# Fitting a nanobody to the helices of EspC

How can a binder grip a helical surface where charged side chains lie among hydrophobic ones? It has to cover the greasy parts without leaving buried charges short of partners. This is the problem posed by Excreted virulence factor EspC (type VII ESX diderm) from Streptosporangiales, whose sequence here may be a single domain.

Target sequence: MAVEPVRVSMLAQNTRADARRMTEQALRLRDAAVKLRGNPMMPAWFEATVREQISRCMAAAAELEVAAQRMEEHAGDLLGRRRPR

Starting nanobody: QVQLVESGGGSVQAGGSLRLSCAASGNIDSIFLLGWFRQAPGKEREGVAALYPFVGLAYYADSVKGRFTVSLDNAKNTVYLQMNSLKPEDTALYYCAANRGKGGYFFSSTSDYDYWGQGTQVTVSA

Modelled complex:
């Protein structure tokens, strides 16, 4: 069966859900880093490492959102309709 | 609670520049994501740019990338949107919005933002 616009749109929706989960984990990491700020038992490098991991996570989430948006535009083109802005 | 107040809108000719400001007050330490949106007449509100203050990461819609820059002044608790090389298509009511991290979302979804400013009009003439 040829690729259908509905299947493309469903993949886009799943990709957006993944991006949302990544941003939710980034929030959890931020909250943990804030709670541990100033704790003398934590190594001096700890917050910087967590900030870097959050940054990578948010960048990946952004790429997934862009991919999902392009998949929705493609699905719309296959249906011959314009997508709302 | 967080309060957002935009300013800096106006009218310019195509190719001109404007800088929008968004002053934040209240419990601003809880802000995870700050975003700029715009709405042209008869269209849905769309994401323009976003900033994640904790990591200093900014994102832009493809239509404004390279022309618009978002930045934060921590001392004034103010987010700026510098808009260069303006086009008539940029004409819209521009909104500042904030998310307190209830599932932290990308700039593209209005339903994920908890706080909104009143909007400031930008008009670009040919």
């Amino acid at each position: 069966m040829a690729v259908e616009p509905v299947r493309v749109s469903m993949l886009a929706q799943n990709t957006r859900a993944d991006a949302r989960r990544m941003t939710e984990q980034a929030l959890r990491l931020r909250d943990a880093a804030v709670k541990l700020r100033g704790n003398p038992m934590m190594p001096a490098w700890f917050e910087a490492t967590v900030r870097e991991q959050i940054s990578r996570c948010m960048a990946a989430a952004a790429e997934l959102e862009v991919a999902a948006q392009r998949m929705e535009e493609h699905a719309g083109d296959l249906l011959g309709r314009r997508r709302p802005r | 609670q967080v309060q957002l107040v935009e300013s800096g809108g106006g009218s310019v000719q195509a190719g001109g520049s404007l800088r929008l400001s968004c002053a934040a007050s209240g419990n601003i330490d809880s802000i995870f994501l700050l975003g700029w949106f715009r709405q042209a007449p008869g269209k849905e509100r769309e994401g323009v740019a976003a900033l994640y203050p904790f990591v200093g990461l900014a994102y832009y819609a493809d239509s404004v990338k390279g022309r618009f820059t978002v930045s934060l002044d921590n001392a004034k608790n103010t987010v700026y949107l510098q808009m260069n090389s303006l086009k008539p298509e940029d004409t819209a009511l521009y909104y500042c919005a904030a998310n307190r991290g209830k599932g932290g979302y990308f700039f593209s979804s209005t339903s994920d933002y908890d706080y909104w400013g009143q909007g400031t009009q930008v008009t670009v003439s040919a």

All structures and binding effects here are computed, and none is measured by experiment. Residues are numbered sequentially along each chain, without an antibody scheme. Every mutation is in one of the nanobody's binding loops (CDRs), and each variant is built on and compared with the running best.

## F54W and Y105Q

What happens when Phe54 in CDR2 grows to tryptophan and Tyr105 in CDR3 becomes glutamine? The starting nanobody cannot be placed reliably, so their contacts are unknown.

Result: Predicted binding is about the same, and the start remains the running best. Placement is still too uncertain to suggest why.

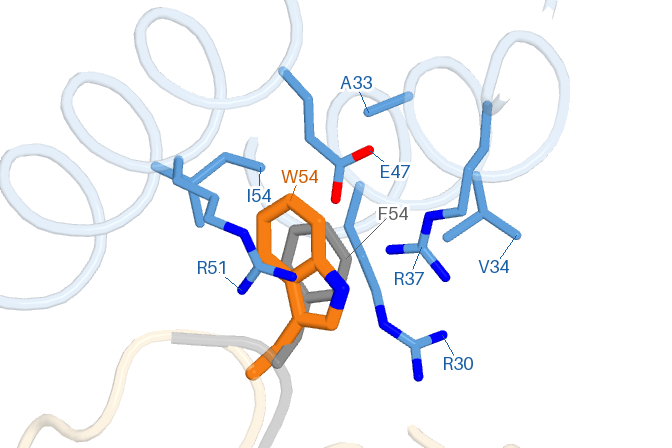
F54W near target Arg30, Glu47, Arg51 and Ile54, with the old side chain gray, the new one orange and target residues blue. Only one of the repeated predictions is pictured each time, with dashes for its possible hydrogen bonds; some don't hold up in repeat predictions, and the text doesn't count them.

## F54G and Y59R

What if CDR2 trades Phe54 for glycine and Tyr59 for arginine, at positions with no known partners?

Result: The variant comes out behind in the prediction and is dropped. Two rings are gone, but no dependable structure explains the effect.

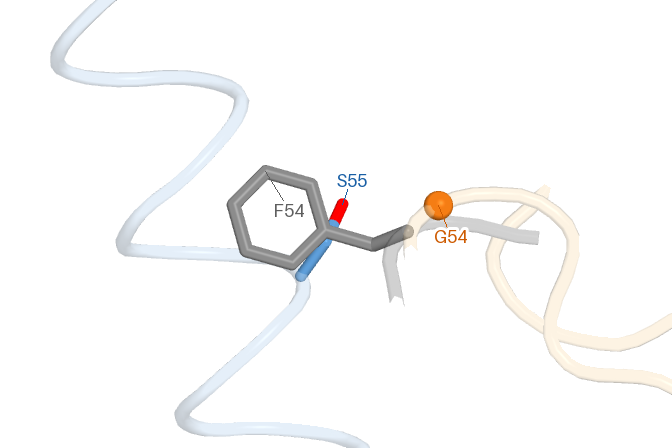
F54G near target Ser55, with the old binder laid onto the new pose.

## Y52L and Y59F

How does CDR2 respond when Tyr52 becomes leucine and Tyr59 phenylalanine? Neither tyrosine has established contacts.

Result: Predicted binding is stronger, making this the running best. Leu52 rests against target Met58, and Phe59 covers target Met58, Ala59 and Ala62. Both mutations remove a hydroxyl, which plausibly suits this hydrophobic patch.

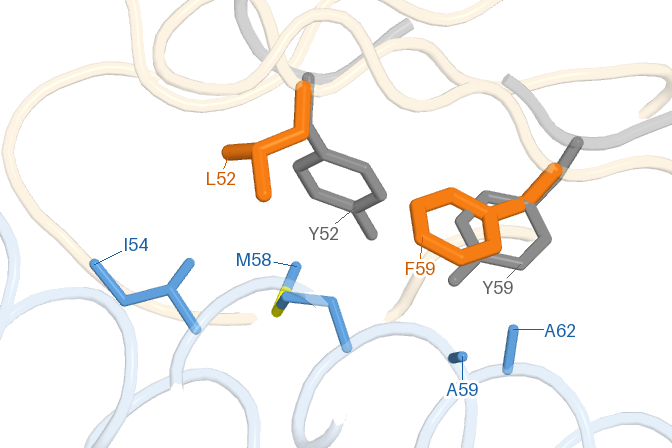
Y52L and Y59F beside target Ile54, Met58, Ala59 and Ala62.

## F54I and L57F

In CDR2, Phe54 lies against target Arg30, Val34, Arg51 and Ile54, with a backbone hydrogen bond to Arg51, while Leu57 meets target Ser55. What do isoleucine at 54 and phenylalanine at 57 do?

Result: The predicted effect is strongly negative, and the nanobody loses its defined placement. Isoleucine may be unable to span the surface a ring covers.

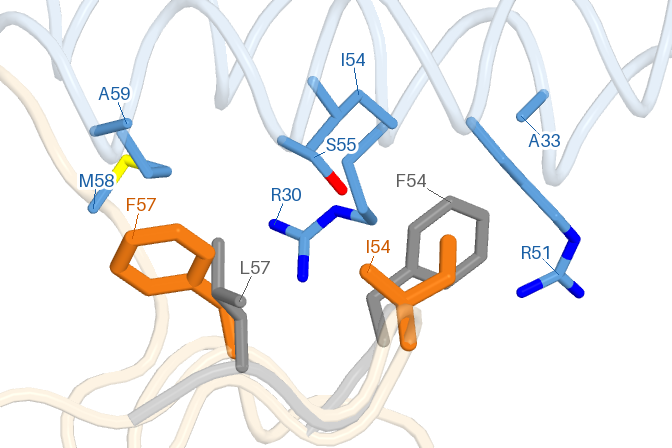
F54I and L57F near target Arg30, Arg51, Ile54 and Ser55.

## L33G and F54V

Leu33 in CDR1 grazes target Met58, and Phe54 sits against target Arg30 and Arg51. What if they shrink to glycine and valine, respectively?

Result: Predicted binding is much weaker, with no reliable pose. Lost hydrophobic packing is a possible cause, and glycine may also loosen CDR1.

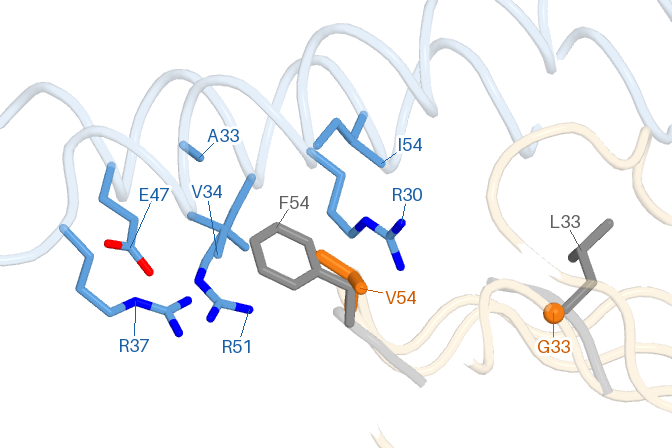
L33G and F54V laid onto the earlier design's pose, near target Arg30, Val34, Arg51 and Ile54.

## S30W and S108H

Ser30 in CDR1 brushes target Arg30, while Ser108 in CDR3 hydrogen-bonds to target Arg16 and Glu65. How do tryptophan at 30 and histidine at 108 compare?

Result: They come out far behind in the prediction, and the placement becomes uncertain. Either ring could crowd a space that serine fits.

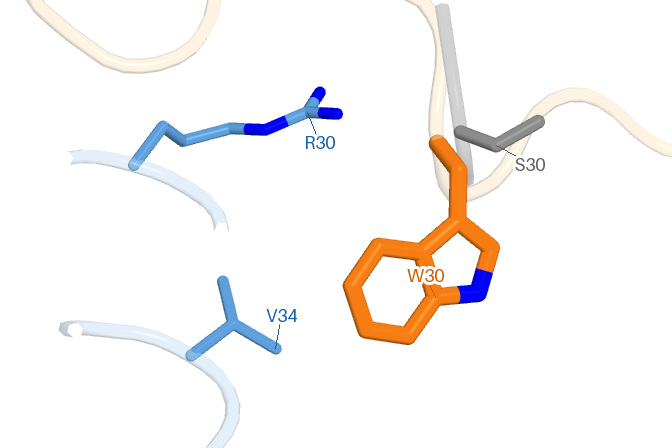
S30W laid onto the earlier design's pose, beside target Arg30 and Val34.

## F106G and S111D

In CDR3, Phe106 covers target Thr23, Met58, Ala61 and Ala62, and its backbone bonds to target Glu65. Ser111 has no steady partner. What follows from glycine at 106 and aspartate at 111?

Result: The predicted effect is negative. Gly106 only skims target Glu65, Asp111 finds no partner, and the salt bridge from framework Asp62 to target Arg70 disappears. Removing the ring probably leaves a hydrophobic patch uncovered.

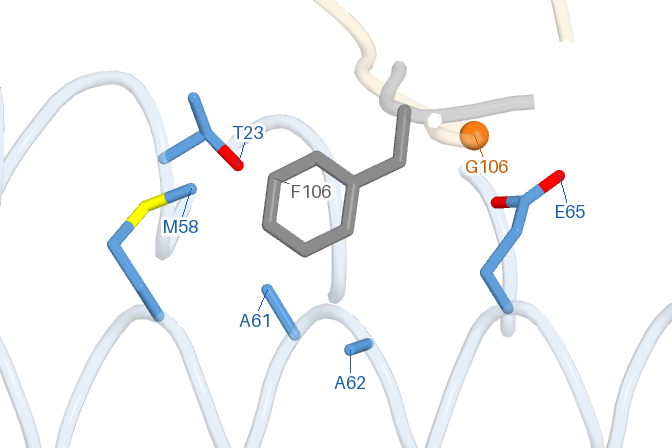
F106G among target Thr23, Met58, Ala61, Ala62 and Glu65.

## S30E and V55E

Ser30 lightly touches target Arg30, and Val55 in CDR2 leans on target Arg51 and Ile54. What if both become glutamate?

Result: Predicted binding is weaker, with no trustworthy pose to explain it. Nearby arginines evidently do not guarantee a benefit from negative charge.

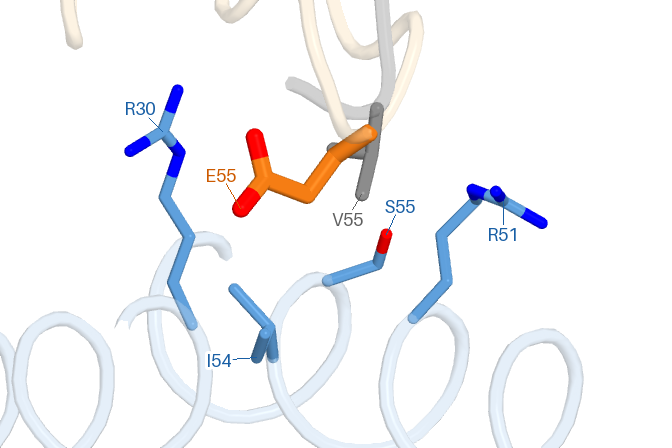
V55E near target Arg30, Arg51, Ile54 and Ser55.

## V55P and S108Q

What about proline for Val55, which contacts target Arg51 and Ile54, together with glutamine for Ser108, which bonds to target Arg16 and Glu65?

Result: This pair falls behind in the prediction and cannot be placed with confidence. Proline may distort CDR2, or glutamine may be too long to reproduce serine's bonds.

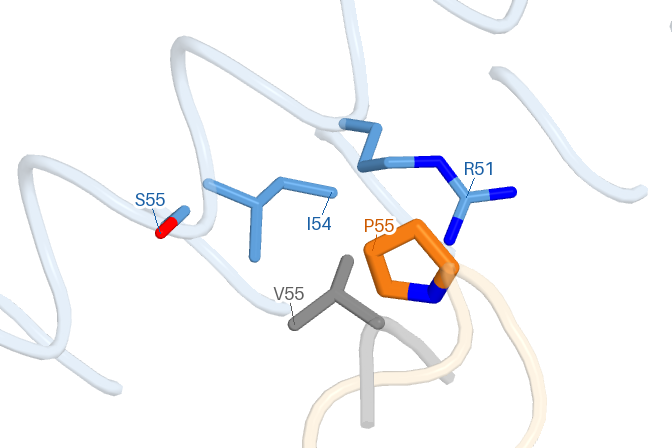
V55P beside target Arg51, Ile54 and Ser55.

## K102R and G104A

In CDR3, Lys102 just reaches target Leu27, and the Gly104 backbone bonds to target Thr23. How do arginine at 102 and alanine at 104 fare?

Result: The variant comes out ahead in the prediction and becomes the running best. Ala104 keeps the bond, and binder Phe32 gains contact with target Thr23, although Arg102 sits near the like-charged target Arg20. Alanine may steady the loop, but the two effects cannot be separated.

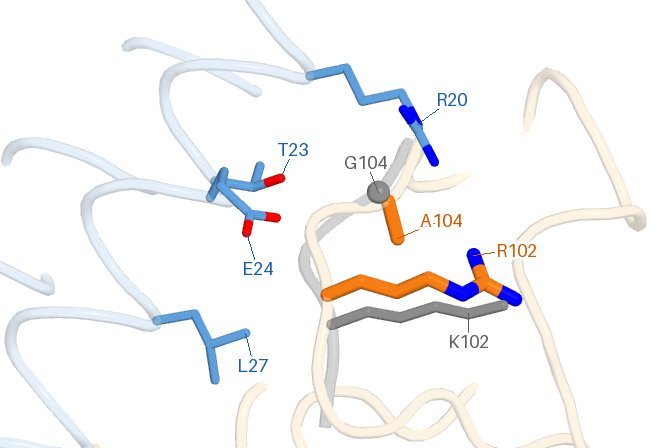
K102R and G104A near target Arg20, Thr23, Glu24 and Leu27.

## F54L and A104Q

Phe54 now contacts target Arg30, Arg51 and Ile54, while Ala104 holds the backbone bond to target Thr23. What if they become leucine and glutamine?

Result: Predicted binding is far weaker, and no clear pose emerges. Leucine may substitute poorly for a flat ring, or glutamine may not fit at 104.

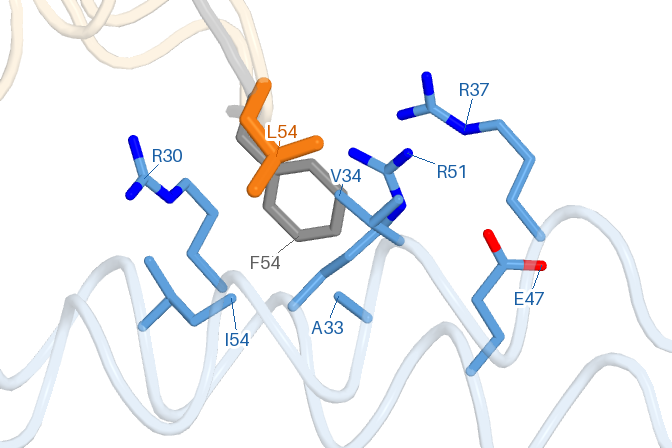
F54L among target Arg30, Val34, Arg51 and Ile54.

## G103N and F107M

The CDR3 backbone bonds to target Glu24 at Gly103 and to target Glu65 at Phe107. What changes with asparagine at 103 and methionine at 107?

Result: The predicted effect is negative. Asn103 bonds to target Arg20, but both original backbone bonds vanish, as does the one from Ala104 to target Thr23. The loop seems to shift at a cost the new contacts do not repay.

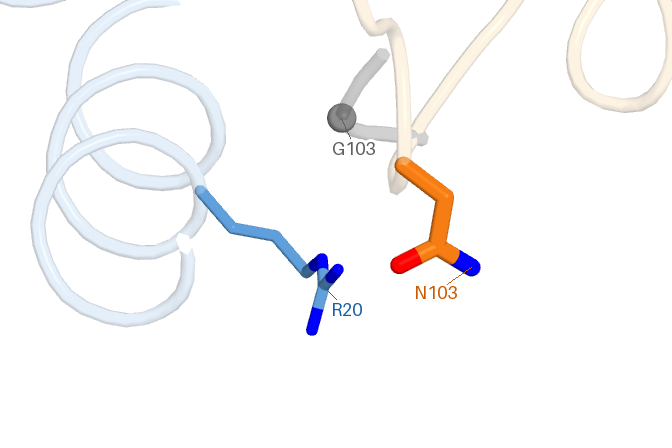
G103N beside target Arg20, with the old binder laid onto the new pose.

## F54V and F106K

Phe54 rests on target Arg30, Arg51 and Ile54, and Phe106 on the patch around target Met58 and Ala61. How do valine at 54 and lysine at 106 perform?

Result: The variant lands far behind in the prediction, without a settled placement. Both rings are lost, and burying lysine's charge on that patch would probably be costly.

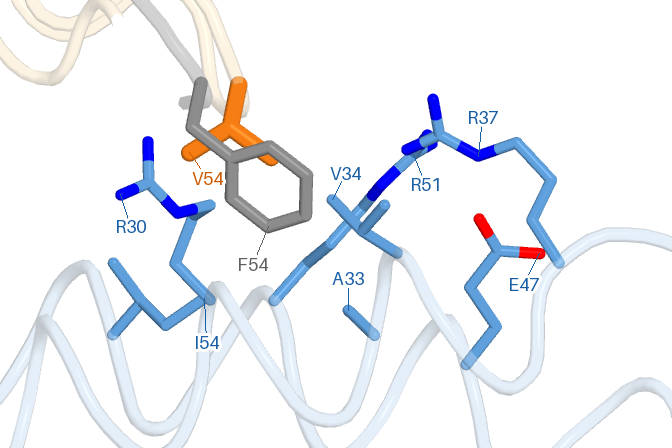
F54V near target Arg30, Val34, Arg51 and Ile54.

## I31T and Y105R

The backbone of Ile31 in CDR1 bonds to target Arg30, and Tyr105 lies against target Arg16, Arg20 and Glu65. What do threonine at 31 and arginine at 105 bring?

Result: Much weaker binding is predicted, and the pose is unresolved. Repulsion between Arg105 and the target arginines is plausible, though Thr31 may contribute.

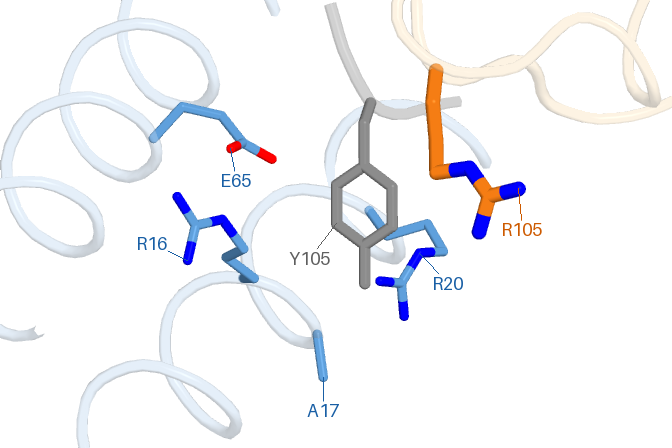
Y105R near target Arg16, Ala17, Arg20 and Glu65.

## L52F and F54Y

Leu52 touches target Met58, and Phe54 meets target Arg30, Arg51 and Ile54. What if they become phenylalanine and tyrosine?

Result: The predicted effect is positive, and both mutations enter the running best. Phe52 reaches target Ile54 as well as Met58, while Tyr54 keeps the ring's contacts and adds a hydrogen bond to target Glu47. Broader packing, the new bond or both may be responsible.

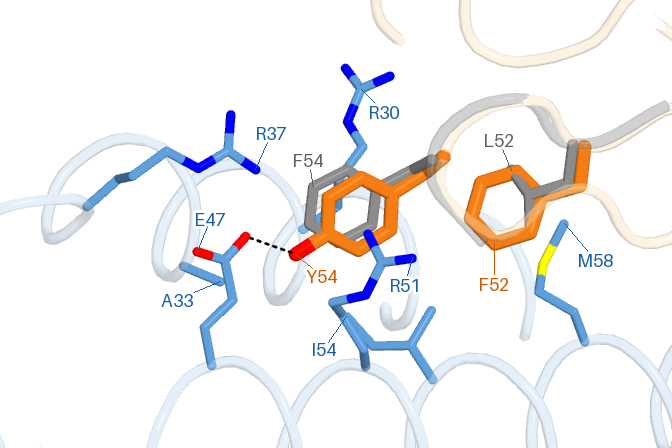
L52F and F54Y among target Arg30, Glu47, Arg51, Ile54 and Met58.

## L33N and D112T

Leu33 sits at the edge of target Met58, and Asp112 in CDR3 forms a salt bridge with target Arg20. What comes of asparagine at 33 and threonine at 112?

Result: Predicted binding weakens. Asn33 keeps the faint contact, but Thr112 has no steady partner, making the lost salt bridge the likelier cause.

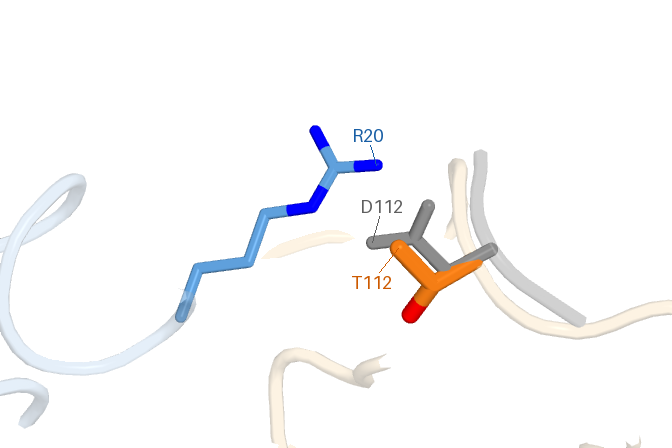
D112T beside target Arg20.

## F32Y and L33T

In CDR1, Phe32 nestles against target Thr23, Leu27 and Met58, the last of which Leu33 also grazes. How do tyrosine at 32 and threonine at 33 compare?

Result: The predicted effect is strongly negative. Tyr32 bonds to target Asp31 but leaves Thr23 and Met58, and Thr33 makes no steady contact. Binder Ile31 and Ala104 lose their backbone bonds, suggesting that the new arrangement disturbs the wider fit.

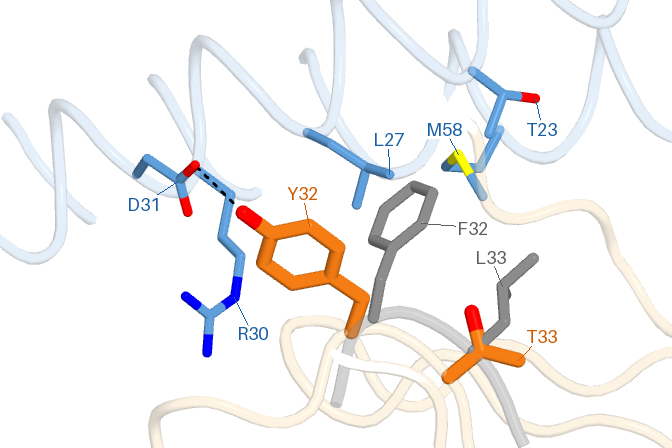
F32Y and L33T near target Thr23, Leu27, Arg30, Asp31 and Met58.

## I28T and Y105N

Ile28 in CDR1 has no lasting target contact, whereas Tyr105 touches target Arg16, Arg20 and Glu65. What if they become threonine and asparagine?

Result: Predicted binding is stronger, and the variant takes over as the running best. Asn105 keeps those contacts and hydrogen-bonds to target Arg20 and the backbone of target Arg16. These bonds may explain the gain, though Thr28, still without a partner, could act indirectly.

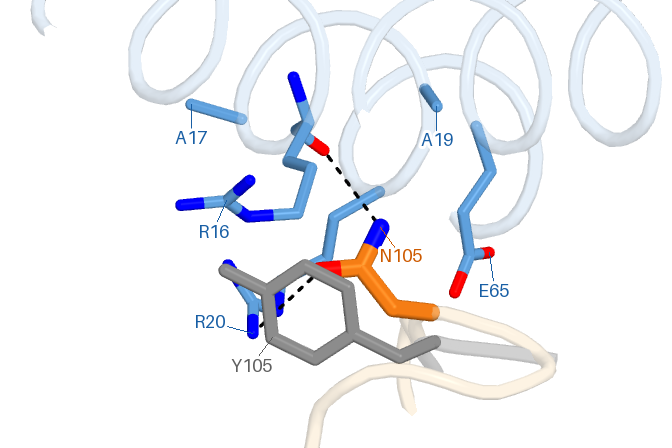
Y105N among target Arg16, Ala19, Arg20 and Glu65.

## N105K and S108Y

Asn105 bonds to target Arg16 and Arg20, while Ser108 engages target Glu65 through both backbone and side chain. What do lysine at 105 and tyrosine at 108 do?

Result: They come out far behind in the prediction and are not kept. Lys105 puts positive charge beside target Arg20, and Tyr108 lies against target Glu65 and Gln69 without serine's bonds. Repulsion and lost hydrogen bonding probably both matter.

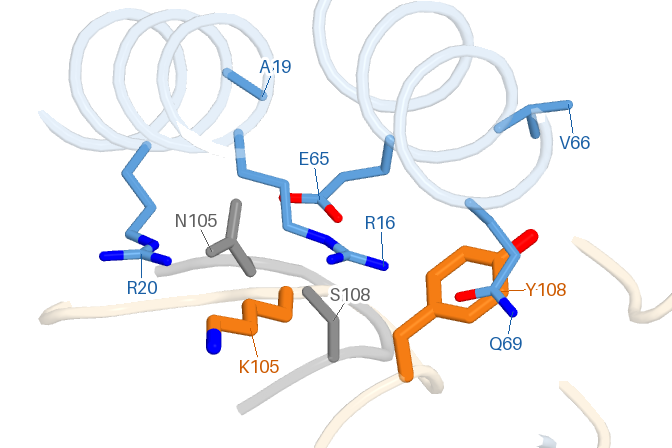
N105K and S108Y near target Arg16, Arg20, Glu65 and Gln69.

## What does this target want from a binder?

The best design overall carries I28T, Y52F, F54Y, Y59F, K102R, G104A and Y105N. Its predicted binding is far stronger than the start's, and its interface is modelled with confidence.

Final sequence: QVQLVESGGGSVQAGGSLRLSCAASGNTDSIFLLGWFRQAPGKEREGVAALFPYVGLAFYADSVKGRFTVSLDNAKNTVYLQMNSLKPEDTALYYCAANRGRGANFFSSTSDYDYWGQGTQVTVSA

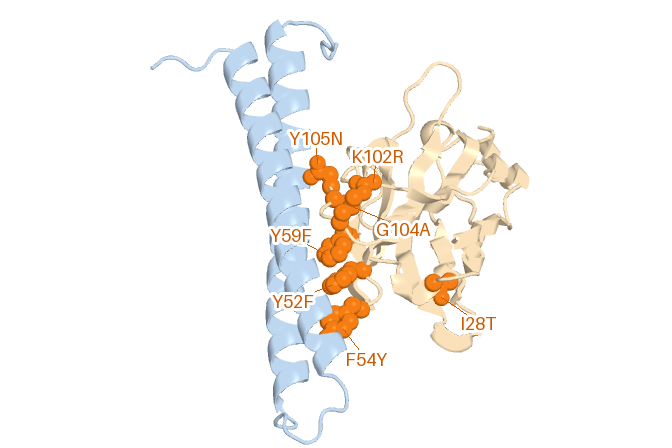
The whole final complex, with the target pale blue, the binder pale orange and side chains that differ from the start as orange spheres.

The predictions favor an aromatic core, with binder Phe32, Phe52, Phe59 and Phe106 gathered around target Met58. They also favor a ring at binder position 54, where tyrosine lies against target Arg30 and Arg51 and bonds to Glu47.

Around this core, they favor compact polar side chains: Asn105 for target Arg16 and Arg20, Ser108 for target Glu65, and Asp112 and Asp62 for salt bridges to target Arg20 and Arg70, respectively. Backbone bonds to target Thr23, Arg30 and Glu65 suggest that loop shape matters too.

Because the mutations come in paired sets, each single-position lesson is an inference. With that caution, the predictions argue against losing the ring at 54 or 106, placing positive charge at 105, enlarging 108, giving up the acid at 112, or making 32 and 33 more polar.